The target is an NTF2 fold domain-containing protein from Pseudomonadota.

Target sequence: MKIHHWLLTCMFIYPSLAARADSGAQPVTEQQALRLTEIYVTQHYGKETAQAQKPYRVKKDGEHWIISGKPPKALGGNFRAVIGANGQLEKITHSK

Starting nanobody, numbered sequentially along the chain: QVQLQESGGGLVQPGGSLRLSCAASGDISSITTLGWYRQSPGKQRELVATIDSDGSTFHVYSVKGRFTISRENAKNAWYLQMNSLKPEDTGVYYCHAFLRGYRESWGQGTQVTVSS

Computed backbone of the complex, before any changes:
Amino acid sequence: MKIHHWLLTCMFIYPSLAARADSGAQPVTEQQALRLTEIYVTQHYGKETAQAQKPYRVKKDGEHWIISGKPPKALGGNFRAVIGANGQLEKITHSK
Amino acid sequence: QVQLQESGGGLVQPGGSLRLSCAASGDISSITTLGWYRQSPGKQRELVATIDSDGSTFHVYSVKGRFTISRENAKNAWYLQMNSLKPEDTGVYYCHAFLRGYRESWGQGTQVTVSS
Repeated sequence: MKIHHWLLTCMFIYPSLAARADSGAQPVTEQQALRLTEIYVTQHYGKETAQAQKPYRVKKDGEHWIISGKPPKALGGNFRAVIGANGQLEKITHSK
Repeated sequence: QVQLQESGGGLVQPGGSLRLSCAASGDISSITTLGWYRQSPGKQRELVATIDSDGSTFHVYSVKGRFTISRENAKNAWYLQMNSLKPEDTGVYYCHAFLRGYRESWGQGTQVTVSS
């Protein structure tokens, strides 16, 4: 679900709005998506996967962030995570 | 190693407020991200908010504008201020620390119940 109020983040000083609806009302940034992905991958696949597959690849697809581990040189898989505009983990998989 | 202890949960009416606290001990400097998660009845544990070591915060949409994560360095404590609480906020709230070396630590959880 998309909430357009989330996209009203450009009002950097929100004296009245920051106290209520617009506190932190900005979409997930690339940097935040990468940090969240590091945490999610650690939780789902463990620290070895999270560390070994750096640097992560990041691509924006509409309102979503598509983040994947570094492709292996040999056969084997990497993780793929989809982070929504609100920071939720929408999907996480690991190929073989 | 880091130990986390939550407090501040309870029963509150819709529209009310609670402040959750997370006290940390041990290797505090290893914490790179502190988060609050919640698990509602019948649902998976989900992220609520994070605060990084540089002070940057993130809140999921369902709580944006109502909840605020914060840090009190002098007490090695983190807080989740929860305002305008709704029945759907009911659940067990967990403090979570992400540590250098891709390690993590969890608190035991504190119950929040929002009911009229």

All structures and outcomes below are computational predictions, presumably reasonable but not measured.

## Step 1: Tyr102

The first edit is tyrosine 102 to phenylalanine, in the nanobody's CDR3. The tyrosine hydrogen-bonds to target Glu38 and Lys54 and rests against Glu38, Lys47, Ala50 and Gln51.

The variant ranks better and becomes the template, the design that further edits build on. Phenylalanine keeps the packing and gives up the hydrogen bonds, which suggests that these exposed bonds were contributing little.

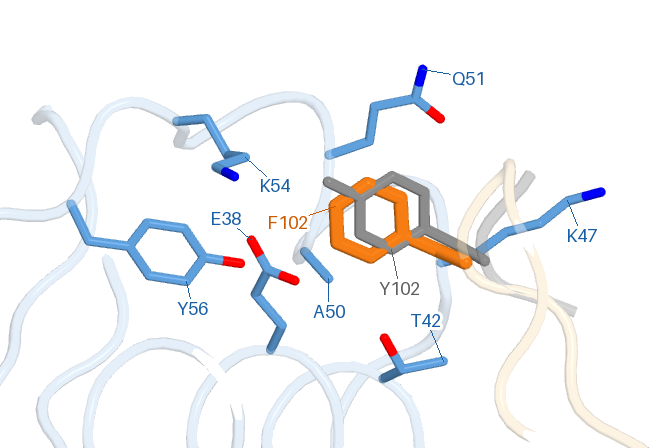
Tyrosine 102 to phenylalanine near target Glu38, Lys47, Gln51 and Lys54, with the old side chain gray, the new one orange and target residues blue. Here and below, any dashes link polar atoms that lie close in one sampled model; the description keeps to bonds found in a majority of the models.

## Step 2: Asp52 and His96

Aspartate 52 to proline in CDR2 comes with histidine 96 to phenylalanine in CDR3. Asp52 forms a salt bridge with target Arg35, while His96 only grazes target Ile39 and Gln43.

The pair is predicted to be severely damaging, and the model cannot place the binder reliably. Proline removes the charge and constrains the backbone, a plausible cause, though the edit at 96 could also be responsible.

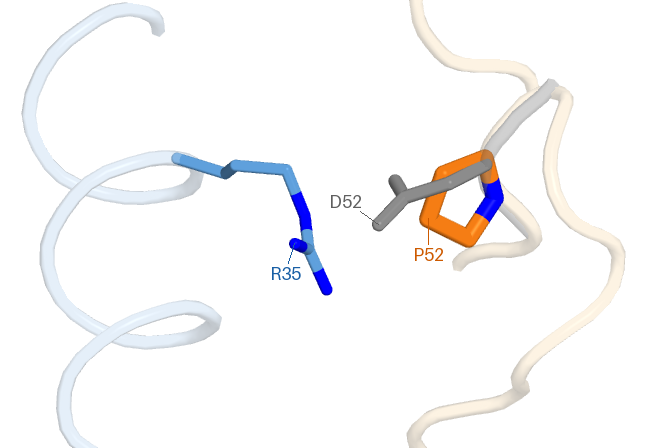
Aspartate 52 to proline beside target Arg35, overlaid on the template's pose.

## Step 3: Thr33 and Glu104

Next are threonine 33 to valine in CDR1 and glutamate 104 to glutamine in CDR3. Thr33 lies against target Ile39, and Glu104 touches and hydrogen-bonds to target Gln43.

This variant ranks far worse, with no dependable docking. Both edits roughly preserve shape, so the lost hydroxyl or the lost charge may matter, but their effects cannot be separated.

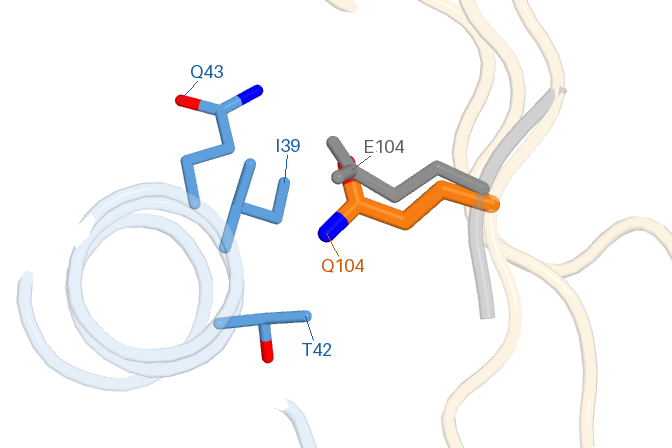
Glutamate 104 to glutamine near target Ile39, Thr42 and Gln43, overlaid on the template's pose.

## Step 4: Asp52

Aspartate 52 to phenylalanine replaces the side chain that pairs with target Arg35.

The result is superior by the score and becomes the template. The binder shifts, and Phe52 lies across Gln32, Arg35 and Leu36 on the target's helix. Binder Ser56 gains a hydrogen bond to Gln32 as the backbone of binder Thr57 loses one. Covering the leucine and the aliphatic parts of its neighbors is probably worth more than one exposed salt bridge.

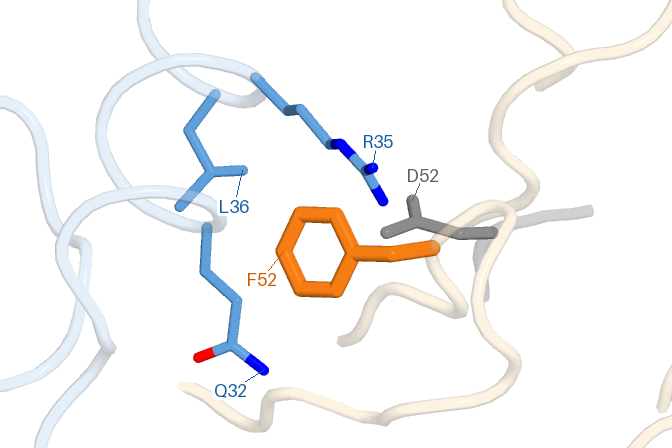
Aspartate 52 to phenylalanine beside target Gln32, Arg35 and Leu36.

## Step 5: Phe98

In CDR3, phenylalanine 98 to isoleucine alters a residue that sits against target Glu38, Ile39 and Thr42.

The edit is predicted to be highly damaging, leaving the binder's placement uncertain. Isoleucine is hydrophobic too, but it is shorter and branched, and probably cannot cover the same stretch of helix as a flat ring.

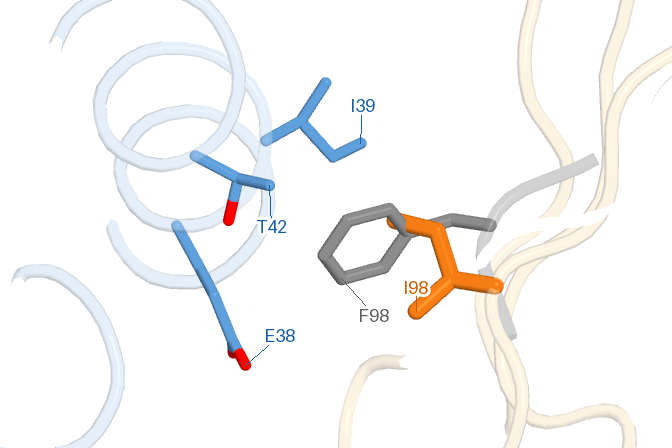
Phenylalanine 98 to isoleucine near target Glu38, Ile39 and Thr42.

## Step 6: Ser56

Serine 56 to leucine changes the CDR2 residue that hydrogen-bonds to target Gln32.

It ranks worse, so the serine stays. Leucine only brushes Gln32 and has no polar group to offer its amide. Binder Phe58 picks up contact with target Leu36, but that apparently does not make up for a bulky, nonpolar side chain at 56.

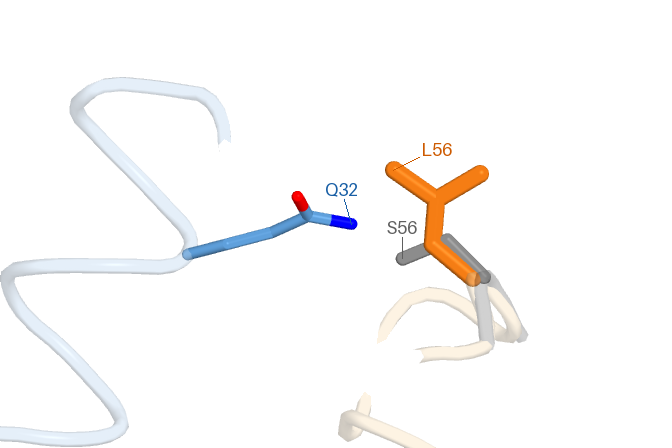
Serine 56 to leucine beside target Gln32, with the earlier binder overlaid on the new pose.

## Step 7: Phe52 and Phe98

This step combines phenylalanine 52 to tyrosine with phenylalanine 98 to serine. The first ring covers target Gln32, Arg35 and Leu36, and the second covers target Glu38, Ile39 and Thr42.

The combination is far inferior by the score and yields no trustworthy complex. Serine takes away most of one packing surface while tyrosine adds a polar group to the other, and either could be enough.

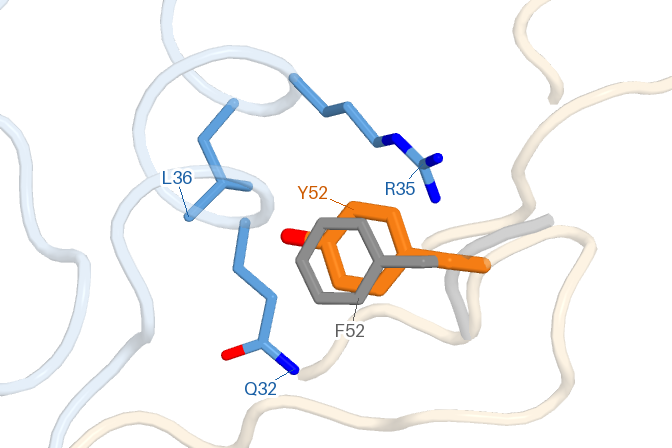
Phenylalanine 52 to tyrosine near target Gln32, Arg35 and Leu36, overlaid on the template's pose.

## Step 8: Thr33 and Phe102

Threonine 33 to aspartate is paired with phenylalanine 102 to asparagine. Thr33 contacts target Ile39, and Phe102 lies against target Glu38, Lys47, Ala50 and Gln51.

Together they are predicted to be advantageous, and this becomes the template. The binder moves again: Asp33 forms a salt bridge with target Arg35, and Asn102 hydrogen-bonds to target Gln51. Binder framework residues Tyr37 and Leu47 now meet target Ile39, and the Leu47 backbone bonds to target Gln43 as Tyr37 lets go of it. Binder Phe58 leaves target Asn86, and binder Phe98 leaves target Glu38.

Arg35 thus regains an acidic partner while keeping Phe52 beside it. That may explain the gain, but neither edit is tested alone.

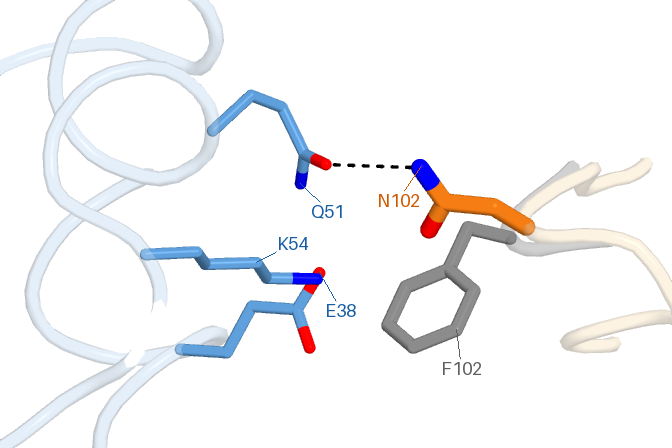
Phenylalanine 102 to asparagine near target Glu38, Gln51 and Lys54, with the earlier binder overlaid on the new pose.

## Step 9: Phe52 and Arg103

The edits are phenylalanine 52 to aspartate and arginine 103 to glycine. Phe52 spans target Gln32, Arg35 and Leu36, whereas Arg103 in CDR3 has no consistent contact with the target.

The variant ranks far worse, and no convincing binding mode emerges. Aspartate served at 52 in the starting design, but here it strips the ring from the shifted interface and puts a second acid near binder Asp33. Glycine may also loosen CDR3.

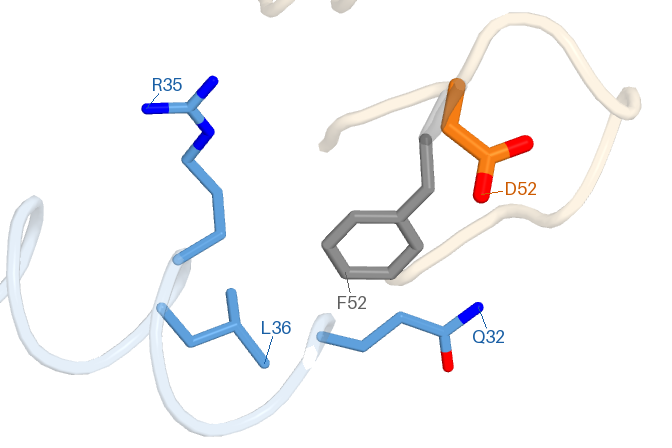
Phenylalanine 52 to aspartate near target Gln32, Arg35 and Leu36, overlaid on the template's pose.

## Step 10: Ser56

Serine 56 to threonine adds a methyl group to a hydrogen-bond partner of target Gln32.

The edit is predicted to be tolerated, ranking about the same, and the template keeps serine. Threonine makes only faint contact with Gln32, so this hydrogen bond seems dispensable. Leucine's cost in step 6 may therefore owe more to its bulk or hydrophobicity.

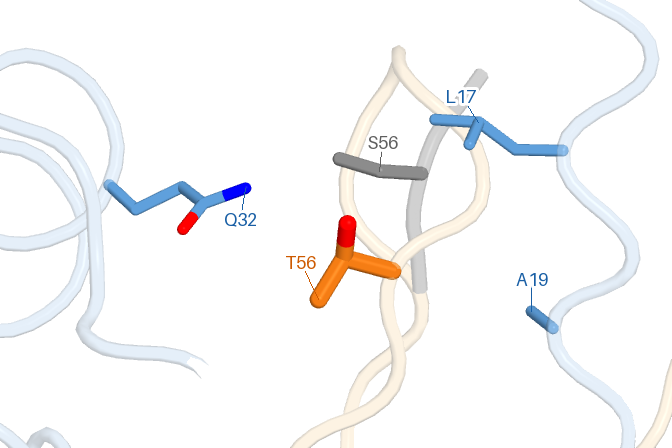
Serine 56 to threonine with target Leu17, Ala19 and Gln32.

## Step 11: Phe52 and Phe58

Both edits fall in CDR2: phenylalanine 52 to tyrosine and phenylalanine 58 to valine. Phe52 covers target Gln32, Arg35 and Leu36, while Phe58 reaches target Leu36 and the loop residues Gly87 and Gln88.

The prediction is that they are severely damaging, with no reliable placement of the binder. Valine is probably too short to bridge helix and loop, but the accompanying tyrosine prevents a verdict on position 58.

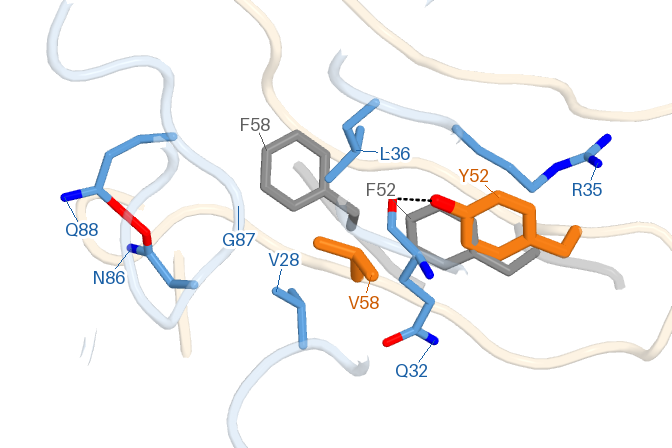
Phenylalanine 58 to valine and phenylalanine 52 to tyrosine near target Gln32, Arg35, Leu36, Gly87 and Gln88.

## Step 12: Phe98

Phenylalanine 98 to glutamate puts an acid where the ring now rests on target Arg35 and Ile39.

This is inferior by the score. Glu98 forms a salt bridge with Arg35 but loses Ile39, and binder Asp33 no longer packs against the arginine. The two acids likely compete for one partner, so the new charge adds little in return for the lost hydrophobic contact.

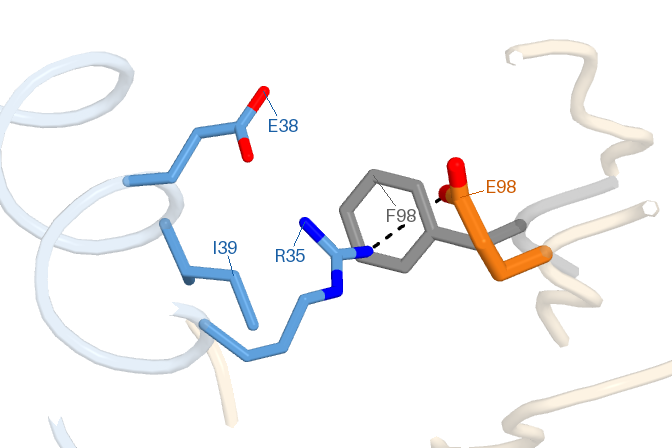
Phenylalanine 98 to glutamate near target Arg35, Glu38 and Ile39.

## Step 13: Ile31 and Phe98

Isoleucine 31 to valine in CDR1 accompanies phenylalanine 98 to isoleucine. Ile31 makes no lasting target contact, and Phe98 touches target Arg35 and Ile39.

The pair ranks worse, though less dramatically than the isoleucine in step 5. Val31 stays off the target, and Ile98 reaches Arg35 but not Ile39. Binder Asp33 loses its packing on Arg35, and binder Asn102 its bond to target Gln51. Losing the ring is the likelier cause, although an indirect effect of valine is possible.

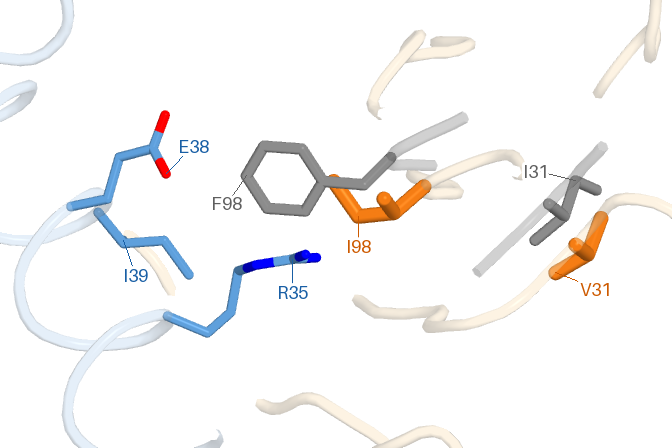
Phenylalanine 98 to isoleucine and isoleucine 31 to valine, with target Arg35, Glu38 and Ile39.

## Step 14: Asp54

Aspartate 54 to histidine changes another CDR2 residue that hydrogen-bonds to target Gln32.

By the score it is far inferior, and the docking becomes uncertain. A small carboxylate suits the glutamine's amide, and the larger imidazole may not fit that geometry. Aspartate might also stabilize the CDR2 turn.

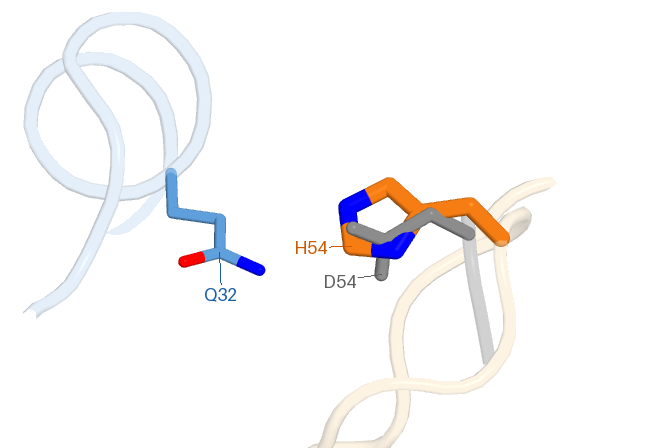
Aspartate 54 to histidine beside target Gln32.

## Step 15: Phe52

Phenylalanine 52 to tyrosine now comes alone, adding a hydroxyl to the ring that covers target Gln32, Arg35 and Leu36.

It is predicted to be severely damaging, with no credible complex. The ring's tip may lack room for a hydroxyl or a partner to bond with it. This edit could by itself account for steps 7 and 11, so those say little about their other edits.

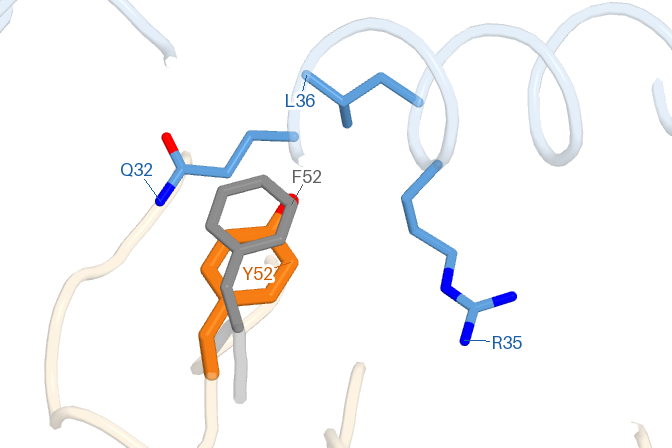
The single edit phenylalanine 52 to tyrosine near target Gln32, Arg35 and Leu36, overlaid on the template's pose.

## Step 16: Ser53

Serine 53 to glycine removes a CDR2 side chain that just skims target Gln31.

The ranking is essentially unchanged, and the template stays as it is. Glycine has no regular contact with the target, which suggests that this position lies at the interface's edge.

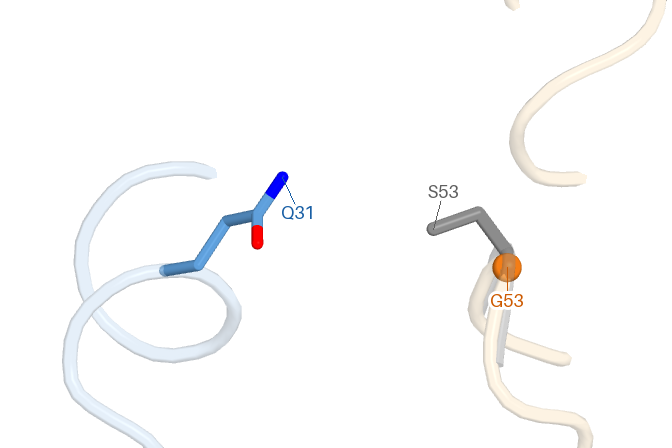
Serine 53 to glycine beside target Gln31.

## Step 17: Asp33 and Phe52

Aspartate 33 to asparagine is combined with phenylalanine 52 to aspartate. Asp33 makes the salt bridge to target Arg35, and Phe52 lies over target Gln32, Arg35 and Leu36.

The variant ranks far worse, and the model settles on no reliable arrangement. Moving the acid back to 52 does not work here even with 33 neutral, so repulsion between two acids is probably not the whole story in step 9. Both variants lose the ring, though each has a second edit.

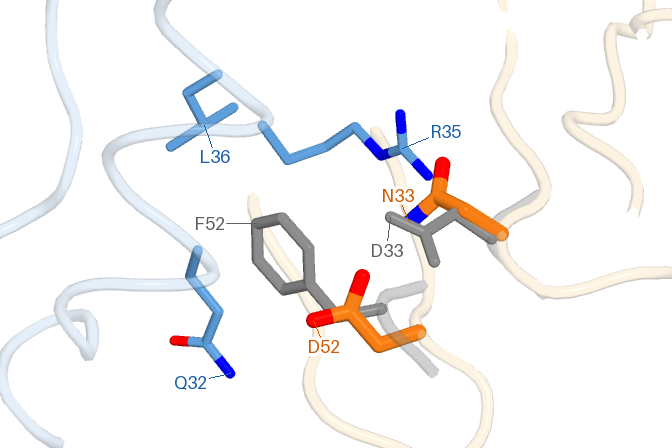
Phenylalanine 52 to aspartate and aspartate 33 to asparagine near target Gln32, Arg35 and Leu36, overlaid on the template's pose.

## The resulting design

The best design is the template from step 8, which differs from the start by threonine 33 to aspartate, aspartate 52 to phenylalanine and tyrosine 102 to asparagine. It ranks far better than the start, and its interface is predicted with confidence.

Final sequence: QVQLQESGGGLVQPGGSLRLSCAASGDISSITDLGWYRQSPGKQRELVATIFSDGSTFHVYSVKGRFTISRENAKNAWYLQMNSLKPEDTGVYYCHAFLRGNRESWGQGTQVTVSS

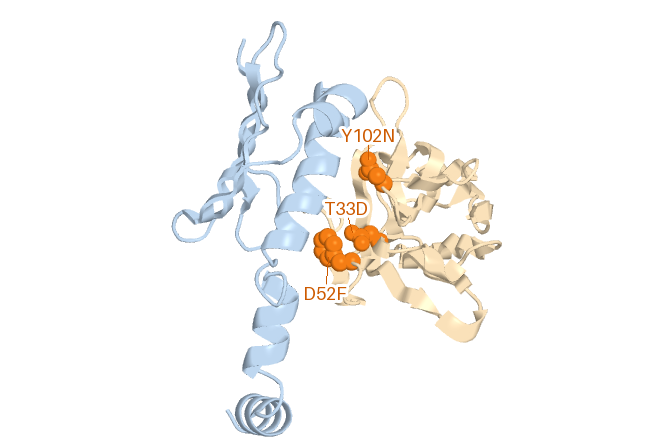
The final complex, with the target pale blue, the binder pale orange and the side chains that differ from the start as orange spheres.

## What the target wants

The predictions favor covering the target helix from Gln32 to Ile39 with aromatic rings. Binder position 52 does best with phenylalanine over Gln32, Arg35 and Leu36, and position 98 with phenylalanine over Arg35 and Ile39. Binder Phe58 extends the patch to the target loop at Gly87 and Gln88, while binder Tyr37 and Leu47 also cover Ile39.

Around this core, the favored design has one acid, at binder position 33, facing target Arg35. It keeps Asp54 and a small polar residue at 56 facing target Gln32. At the rim, binder Asn102 bonds to target Gln51, binder Glu104 pairs with target Lys47, and the backbones of binder His59 and Tyr61 bond to target Gln88, though these contacts are not tested individually.

Binder position 53 accepts glycine, and 56 accepts threonine. The predictions argue against tyrosine at 52, bulky replacements at 54 or 56, and trading the ring at 98 for a branched side chain or a second acid aimed at target Arg35.